Mutating a minibinder against a bacterial HEPN domain-containing protein

The target is a HEPN domain-containing protein from bacteria.

Target sequence: MNEDYGNDLSDYRLNKVKSLADEAKLLFDNRRYDGSVNRSYYAIFSAIRSLLSLLGLDSRKHSGVISYFDRYFVRSGIFDREFSSIAHNSFDVRQASDYQDFYVISEAQAQTQLEHCMKFISEAEEKRSLLLRGEIKLPNVE

Starting binder sequence: QDEDDLSDEELLRRVDARYNELMDEPNNPADDFDAKLSSVLKKYAKEGLSFKSFPALLYRAMREFDAEQ

In silico complex, binder last:
């Protein structure tokens, strides 16, 4: 019997990605740029966790989650290096926005993060579909 | 009423609602909740426990998370 709830968790997280991306756009359109950046990051982060669920991987640290993405999805060639840059940059911008006193997110920064978010989740959705159909081989977890 | 009487759709709705509440709270408790989902899945797979459905497993994770707060 297959009790691989990892695929179900992956699917659940991908659905959260779409909701988070919609919120990021709404917040941006209402000039709530720090909120928009927060939701853009969590959409990317949840997309990564959706992919990692296919491998049964997780980390308690955000940096660990992104490190697993780099190791298994970027280094393997499934994702171009650009997507590693997007993930790390999004994490850094969100950290600055959430935790540094007097940090102010500009419209331009929020727009860039939203565009990166949309690009990332589109690629993640496509690659997840290919992985589930077996058209791309799942990375080996060692 | 009782969790065992809830449909899978209702279980998911409750988990989603809780997730959204945590996203609006300070200090990012949604991070811990999302990590809990992975943790519970691993724990119960390792212990050989089964659930009637995946939504039931998610709902249990939510209840364990809330009990730990």
């Amino acid at each position: 019997m297959n009790e691989d709830y990892g695929n179900d968790l992956s699917d659940y997280r991908l659905n959260k990605v779409k909701s988070l991306a919609d919120e990021a756009k709404l917040l941006f359109d209402n000039r709530r740029y720090d909120g928009s950046v927060n939701r853009s990051y969590y959409a990317i982060f949840s997309a990564i966790r959706s992919l990692l669920s296919l491998l049964g991987l997780d980390s308690r640290k955000h940096s660990g989650v992104i490190s697993y993405f780099d190791r298994y999805f970027v280094r393997s060639g499934i994702f171009d290096r650009e997507f590693s840059s997007i993930a790390h940059n999004s994490f850094d911008v969100r950290q600055a926005s959430d935790y540094q006193d007097f940090y102010v997110i500009s419209e331009a920064q929020a727009q860039t993060q939203l565009e990166h978010c949309m690009k990332f989740i589109s690629e993640a959705e496509e690659k997840r579909s290919l992985l589930l159909r077996g058209e791309i081989k799942l990375p080996n977890v060692e | 009423q009782d969790e065992d009487d809830l449909s899978d759709e209702e279980l998911l709705r409750r988990v989603d609602a809780r997730y959204n509440e945590l996203m609006d709270e300070p200090n990012n408790p949604a991070d811990d909740f999302d990590a809990k989902l992975s943790s519970v899945l691993k724990k119960y797979a390792k212990e050989g426990l089964s659930f009637k459905s995946f939504p039931a497993l998610l709902y249990r994770a939510m209840r364990e998370f809330d009990a730990e707060q």

All structures and binding effects here are computed, and would need experiments to confirm them.

1. Y19Q, E25Q and F51H in the binder together favor predicted binding. Q19, on helix 1, rests against target K16 as the tyrosine did. In the loops, Q25 now grazes target R94 and H51 gives up a faint contact with target Y5. Binder M23 and N27 gain backbone hydrogen bonds to target N38 and Y99, while A30 settles against target Y42 as N28 and D31 lose their bonds to it. No single mutation can take the credit, and this mutant becomes the working design.

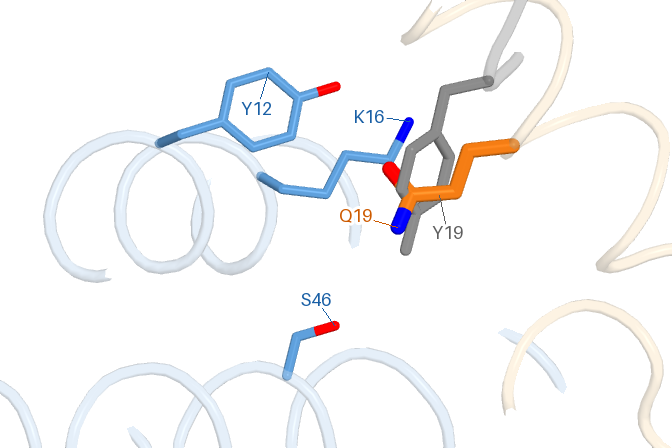
Y19Q with target Y12, K16 and S46, showing the old side chain in gray, the new one in orange and target residues in blue. Throughout, dashed lines are the polar contacts of just the one model drawn; some don't hold up in repeat predictions, and the text doesn't count them.

2. V15I with D34Q, compared with the working design, produces much looser predicted binding, and the mutant cannot be placed reliably. Binder V15 only brushes target Y12, but D34, on helix 2, has a backbone hydrogen bond to target R13 and a salt bridge to R49. Removing an acid between two arginines is the likelier problem, though the bulkier isoleucine may contribute.

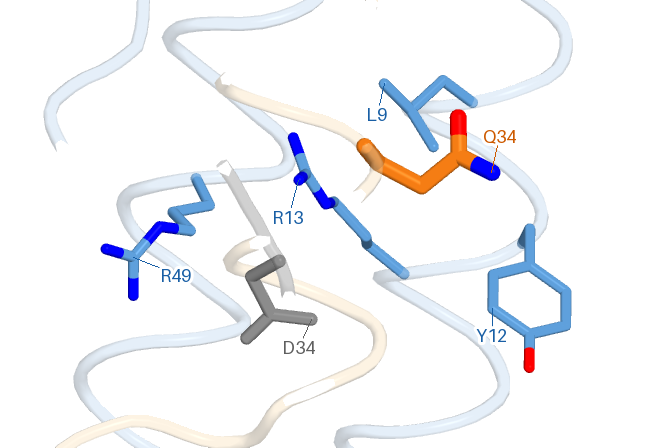
D34Q overlaid on the earlier pose, with target L9, Y12, R13 and R49.

3. The change is V15E with N27S, and the modelled hold on the target is far looser, with no dependable binding mode. Binder loop residue N27 lies against target Y99 and hydrogen-bonds to it, which the shorter serine may not manage. Glutamate also puts a charge at a hydrophobic helix 1 position, possibly unsettling the binder itself.

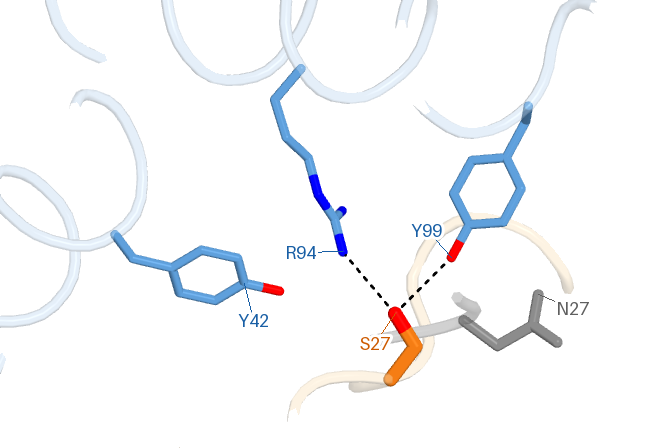
N27S with target Y42, R94 and Y99.

4. Predicted affinity following M23S and D24L drops sharply. On helix 1, binder M23 nestles among target L20, R39 and Y42, and D24 forms a salt bridge with that same arginine. Serine hardly reaches R39 and leucine makes no lasting contact. A few hydrogen bonds appear elsewhere, but apparently cannot replace both the hydrophobic filling and the charge pair.

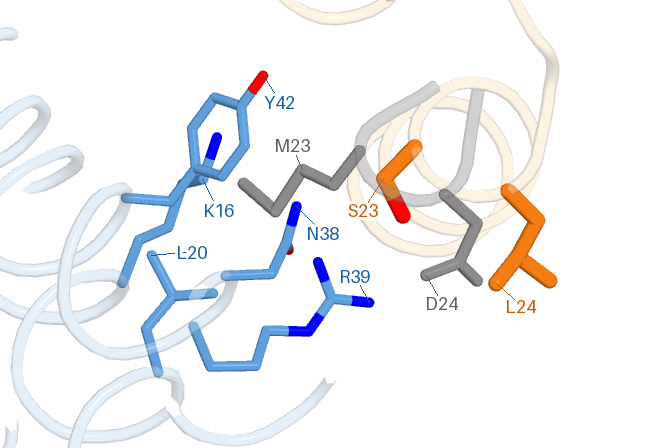
M23S and D24L with target K16, L20, N38, R39 and Y42.

5. For M23Q, A35L and L57E, the computed effect is strongly unfavorable, leaving no trustworthy pose. Glutamine has roughly methionine's length but brings a polar tip toward target L20. Binder A35 sits against target R60, where leucine may be too large, and L57E puts a charge where helix 3 meets the ring of target Y5. Any of the three could be responsible.

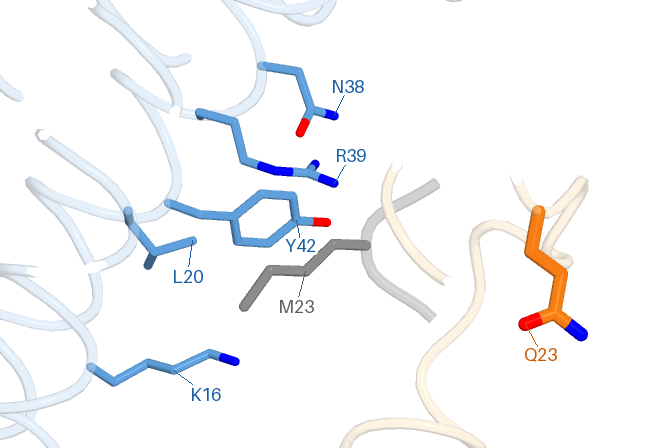
M23Q overlaid on the earlier pose, with target L20, R39 and Y42.

6. K42Q and F65W in the binder favor predicted binding. Q42, on helix 2, keeps the lysine's hydrogen bond to the backbone of target G56, while neither residue at binder position 65 holds a contact. Binder D32 gains a salt bridge to target R60. Shedding a positive charge may suit this arginine-rich surface, but the two mutations are not separated. Both go into the working design.

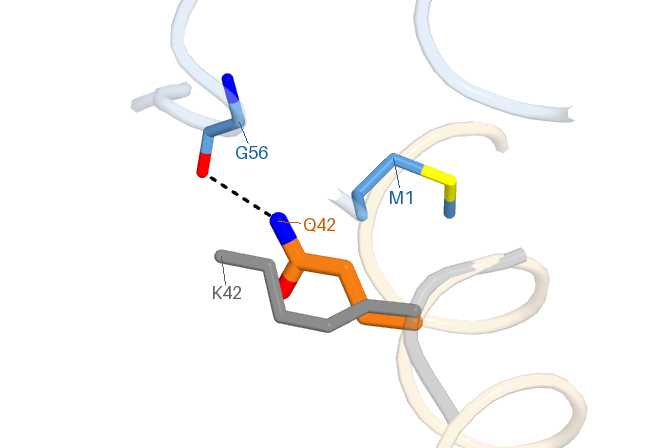
K42Q with target M1 and G56.

7. D2S, N27D and N28G produce essentially equivalent predicted binding, so the working design stays. Binder position 2 is away from the interface. D27 hydrogen-bonds to target Y99, which N27 by now only skims, while G28 loses the asparagine's hydrogen bond to target R94. Binder S50 also picks up a backbone bond to target Y5. The gains and loss may simply cancel.

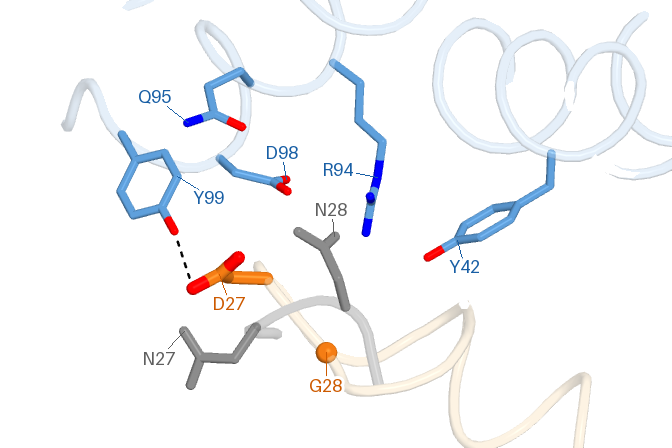
N27D and N28G with target Y42, R94 and Y99.

8. With N20G, A30L and D32A, the predicted hold is looser. Binder L30 leans on target Y42 just as alanine did, but G20 loses a hydrogen bond to target K16 and A32 loses the salt bridge to target R60. Two polar partners for basic residues are gone, and glycine may also weaken helix 1.

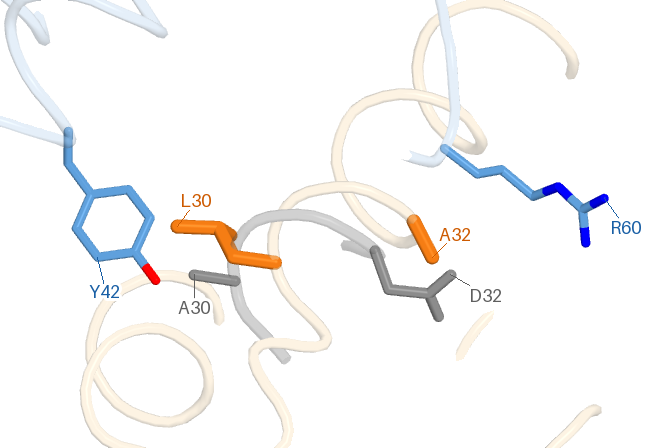
A30L and D32A with target Y42 and R60.

9. Computed affinity following L12I, Q19L and N28G is maintained, and nothing is carried forward. Binder I12 still meets target Y12, and L19 still lies along target K16, whose hydrocarbon stem evidently accepts several kinds of neighbor. G28 again forfeits the bond to target R94, while binder D34 gains a salt bridge to target R13.

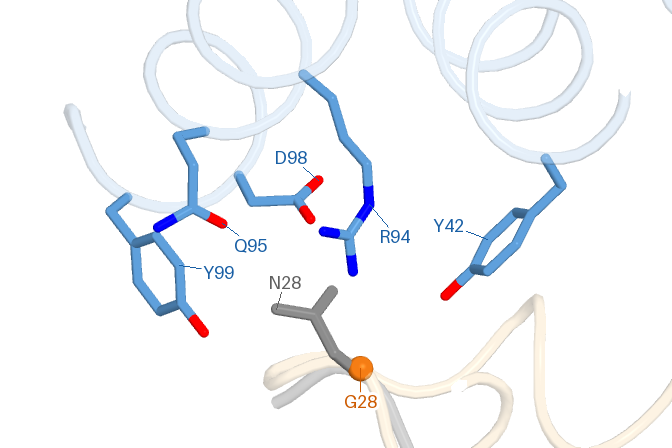
N28G with target Y42, R94 and Y99.

10. M23W, N28Q and L58E are predicted to be very unfavorable, and no convincing complex forms. Tryptophan may overfill the methionine's site among target L20, R39 and Y42, and glutamate replaces a helix 3 leucine that covers target Y12. N28Q seems the least likely cause, since binder position 28 has already tolerated losing its side chain.

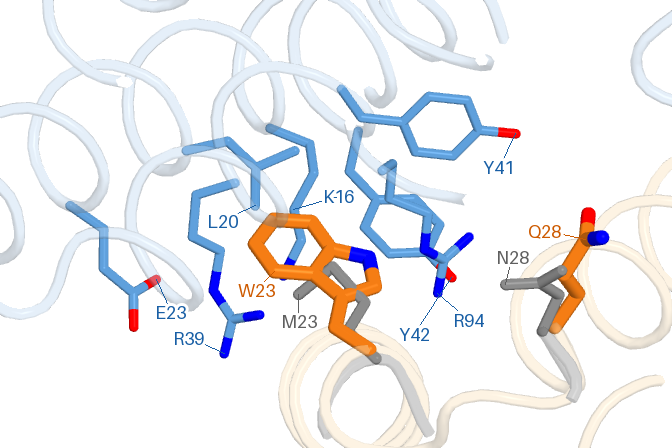
M23W and N28Q overlaid on the earlier pose, with target L20, R39, Y42 and R94.

11. M23L, Q42M and A45R in the binder disfavor predicted binding. L23 keeps the contacts with target L20, R39 and Y42 but loses the backbone hydrogen bond to N38. M42 touches target G56 without hydrogen-bonding to it, and R45 trades alanine's fit against target Y5 for a salt bridge to D4. That new charge pair apparently does not cover the losses.

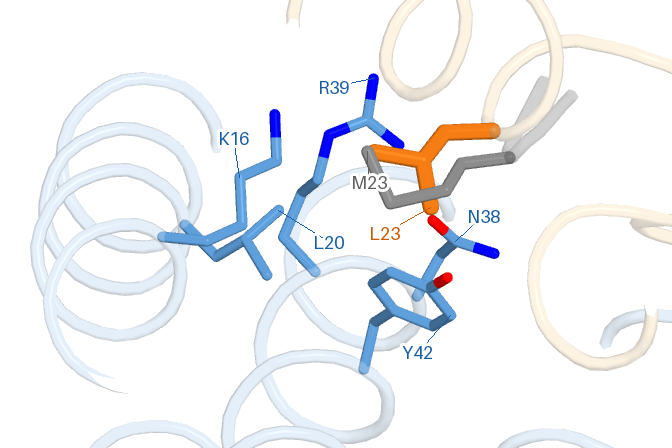
M23L with target L20, N38, R39 and Y42.

12. D2S with N27D produces modelled binding equivalent to the working design's, and is not kept. Binder S2 stays out of contact, while D27 makes both side-chain and backbone hydrogen bonds to target Y99. Even with N28 left in place, these bonds bring no clear gain.

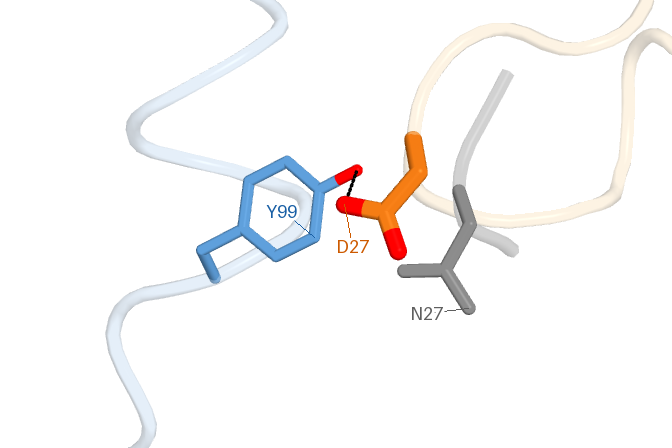
N27D with target Y99.

13. The change is D31L with L58A, and the predicted hold is much looser. Binder D31, on helix 2, hydrogen-bonds to target Y41 and forms a salt bridge with R49. Leucine finds target Y42 and F45 and a backbone bond to R49, but cannot pair with the charge. A58 no longer reaches target Y12, and binder D32 and A35 lose their interactions with target R60, suggesting that helix 2 shifts.

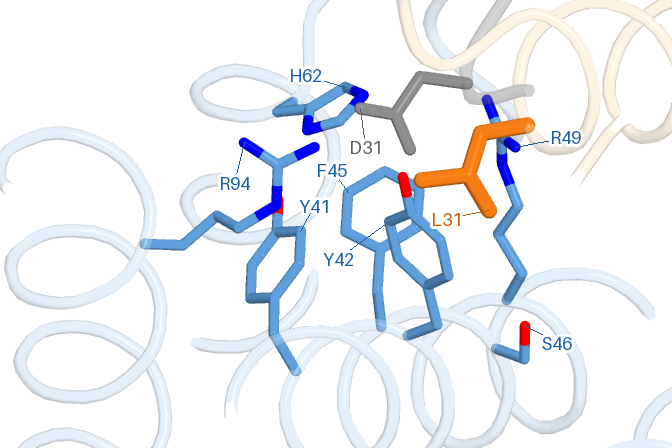
D31L with target Y41, Y42, F45 and R49.

14. Predicted affinity following N28G and S38A is unchanged, and the working design stands. Binder A38 stays against target D58 but gives up serine's hydrogen bonds to D58 and R13, and G28 gives up the bond to target R94. These bonds look dispensable, perhaps because water can satisfy the same groups.

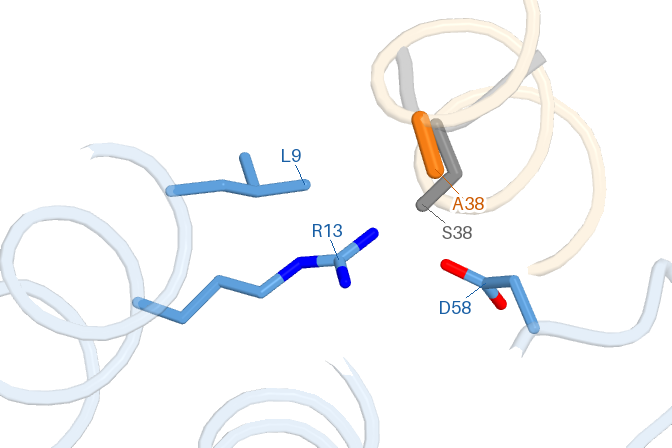
S38A with target L9, R13 and D58.

15. For D16N with Q42K, the computed effect is strongly unfavorable. Binder D16, on helix 1, forms a salt bridge with target K16, whereas the neutral asparagine bonds to target Y12 instead. The restored K42 makes no lasting contact, so the bond to target G56 goes too. Both mutations make the binder more positive, which probably suits this basic surface poorly.

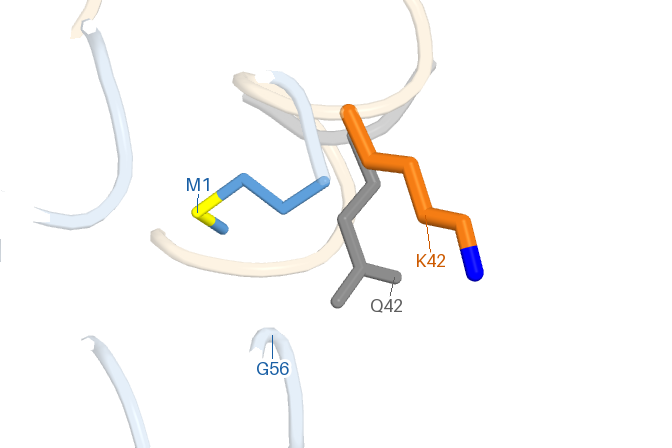
Q42K with target M1 and G56.

16. L12I, D16E and A45I in the binder disfavor predicted binding. I12 and I45 retain their contacts with target Y12 and Y5. E16 keeps the negative charge, yet lies against target Y12 and loses the salt bridge to K16. Since L12I was tolerated in mutant 9, suspicion falls on the longer acid or the extra bulk at binder position 45.

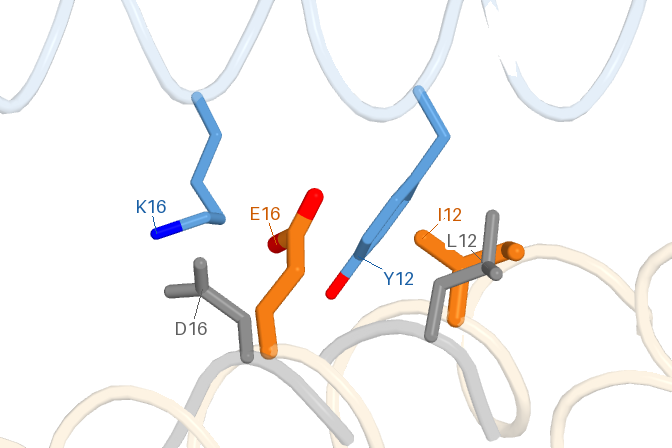
D16E and L12I with target Y12 and K16.

17. N27W, D34E and F54Y produce far looser predicted binding, with no reliable placement on the target. Binder F54, on helix 3, fits among target Y5, D8, L9 and Y12, where an added hydroxyl may find no room. E34 lengthens the acid beside target R13 and R49, and W27 adds a large ring near target Y99. The three effects cannot be untangled.

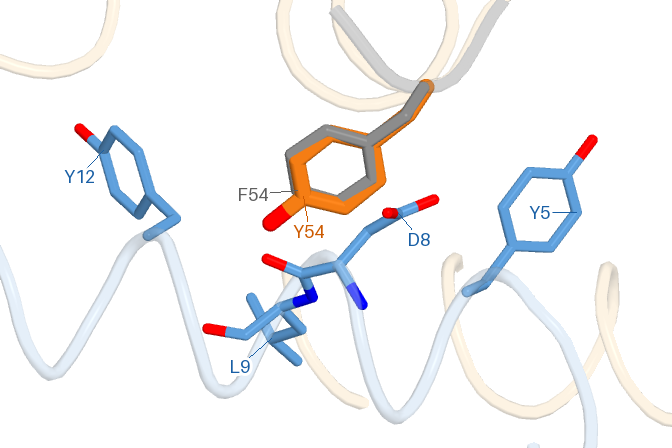
F54Y overlaid on the earlier pose, with target Y5, D8, L9 and Y12.

18. With N27L and L37E, the modelled hold is looser. Binder L27 reaches target H62, F91 and R94 and makes backbone bonds to D98 and Y99, while E37 turns a glancing contact with target R13 into a salt bridge. However, binder N20, N28 and A30 lose their interactions with target K16, R94 and Y42. The new contacts may come at the cost of the overall fit.

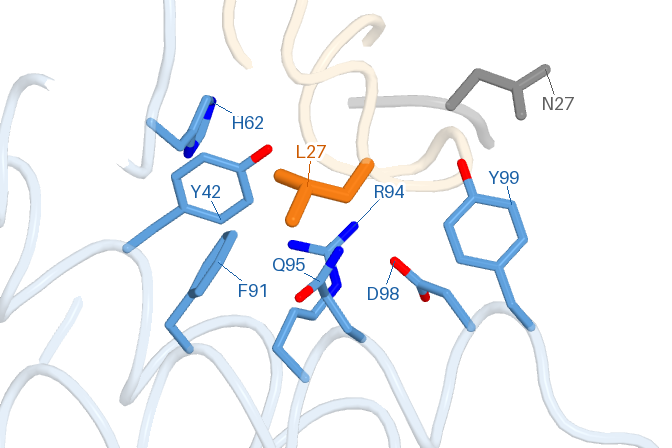
N27L with target H62, F91, R94, D98 and Y99.

19. Predicted affinity following N27D, N28G and K36F increases, and this becomes the working design. Binder D27 hydrogen-bonds to target Y99, G28 loses the bond to target R94, and L49 gains a backbone bond to target Y5. The same loop pair was neutral alongside D2S in mutant 7, which points toward K36F. Yet neither residue at that helix 2 position holds a target contact, so the contacts do not explain the gain. Lower positive charge or a steadier fold might.

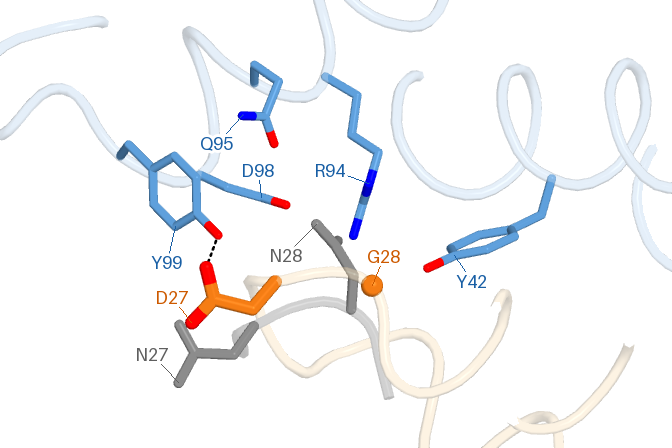
N27D and N28G with target Y42, R94, Q95, D98 and Y99.

Mutant 19 is the best design overall, with a confidently modelled interface and far better predicted binding than the start. It carries Y19Q, E25Q, N27D, N28G, K36F, K42Q, F51H and F65W.

Final binder sequence: QDEDDLSDEELLRRVDARQNELMDQPDGPADDFDAFLSSVLQKYAKEGLSHKSFPALLYRAMREWDAEQ

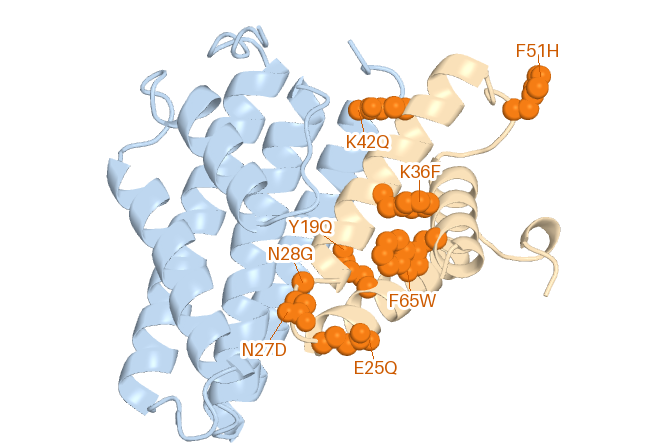
The final complex, with the target in pale blue, the binder in pale orange and mutated side chains as orange spheres.

The predictions favor a binder that meets this target's basic residues with short acids: D16 for target K16, D24 for R39, and D31 and D34 around R49 and R13. They also favor well-fitted hydrophobic side chains, with M23 among target L20, R39 and Y42, and F54, L57 and L58 over the patch formed by target Y5, L9 and Y12. Binder D27 and Q42 supply hydrogen bonds to target Y99 and G56, while binder positions 12, 19, 28 and 38 tolerate the substitutions tried.

Since every mutant combines mutations, the cautions are inferences. The predictions argue against neutralizing those acids, lengthening D16 or D34, replacing M23, putting charges into the helix 3 contact face, or adding positive charge to the binder.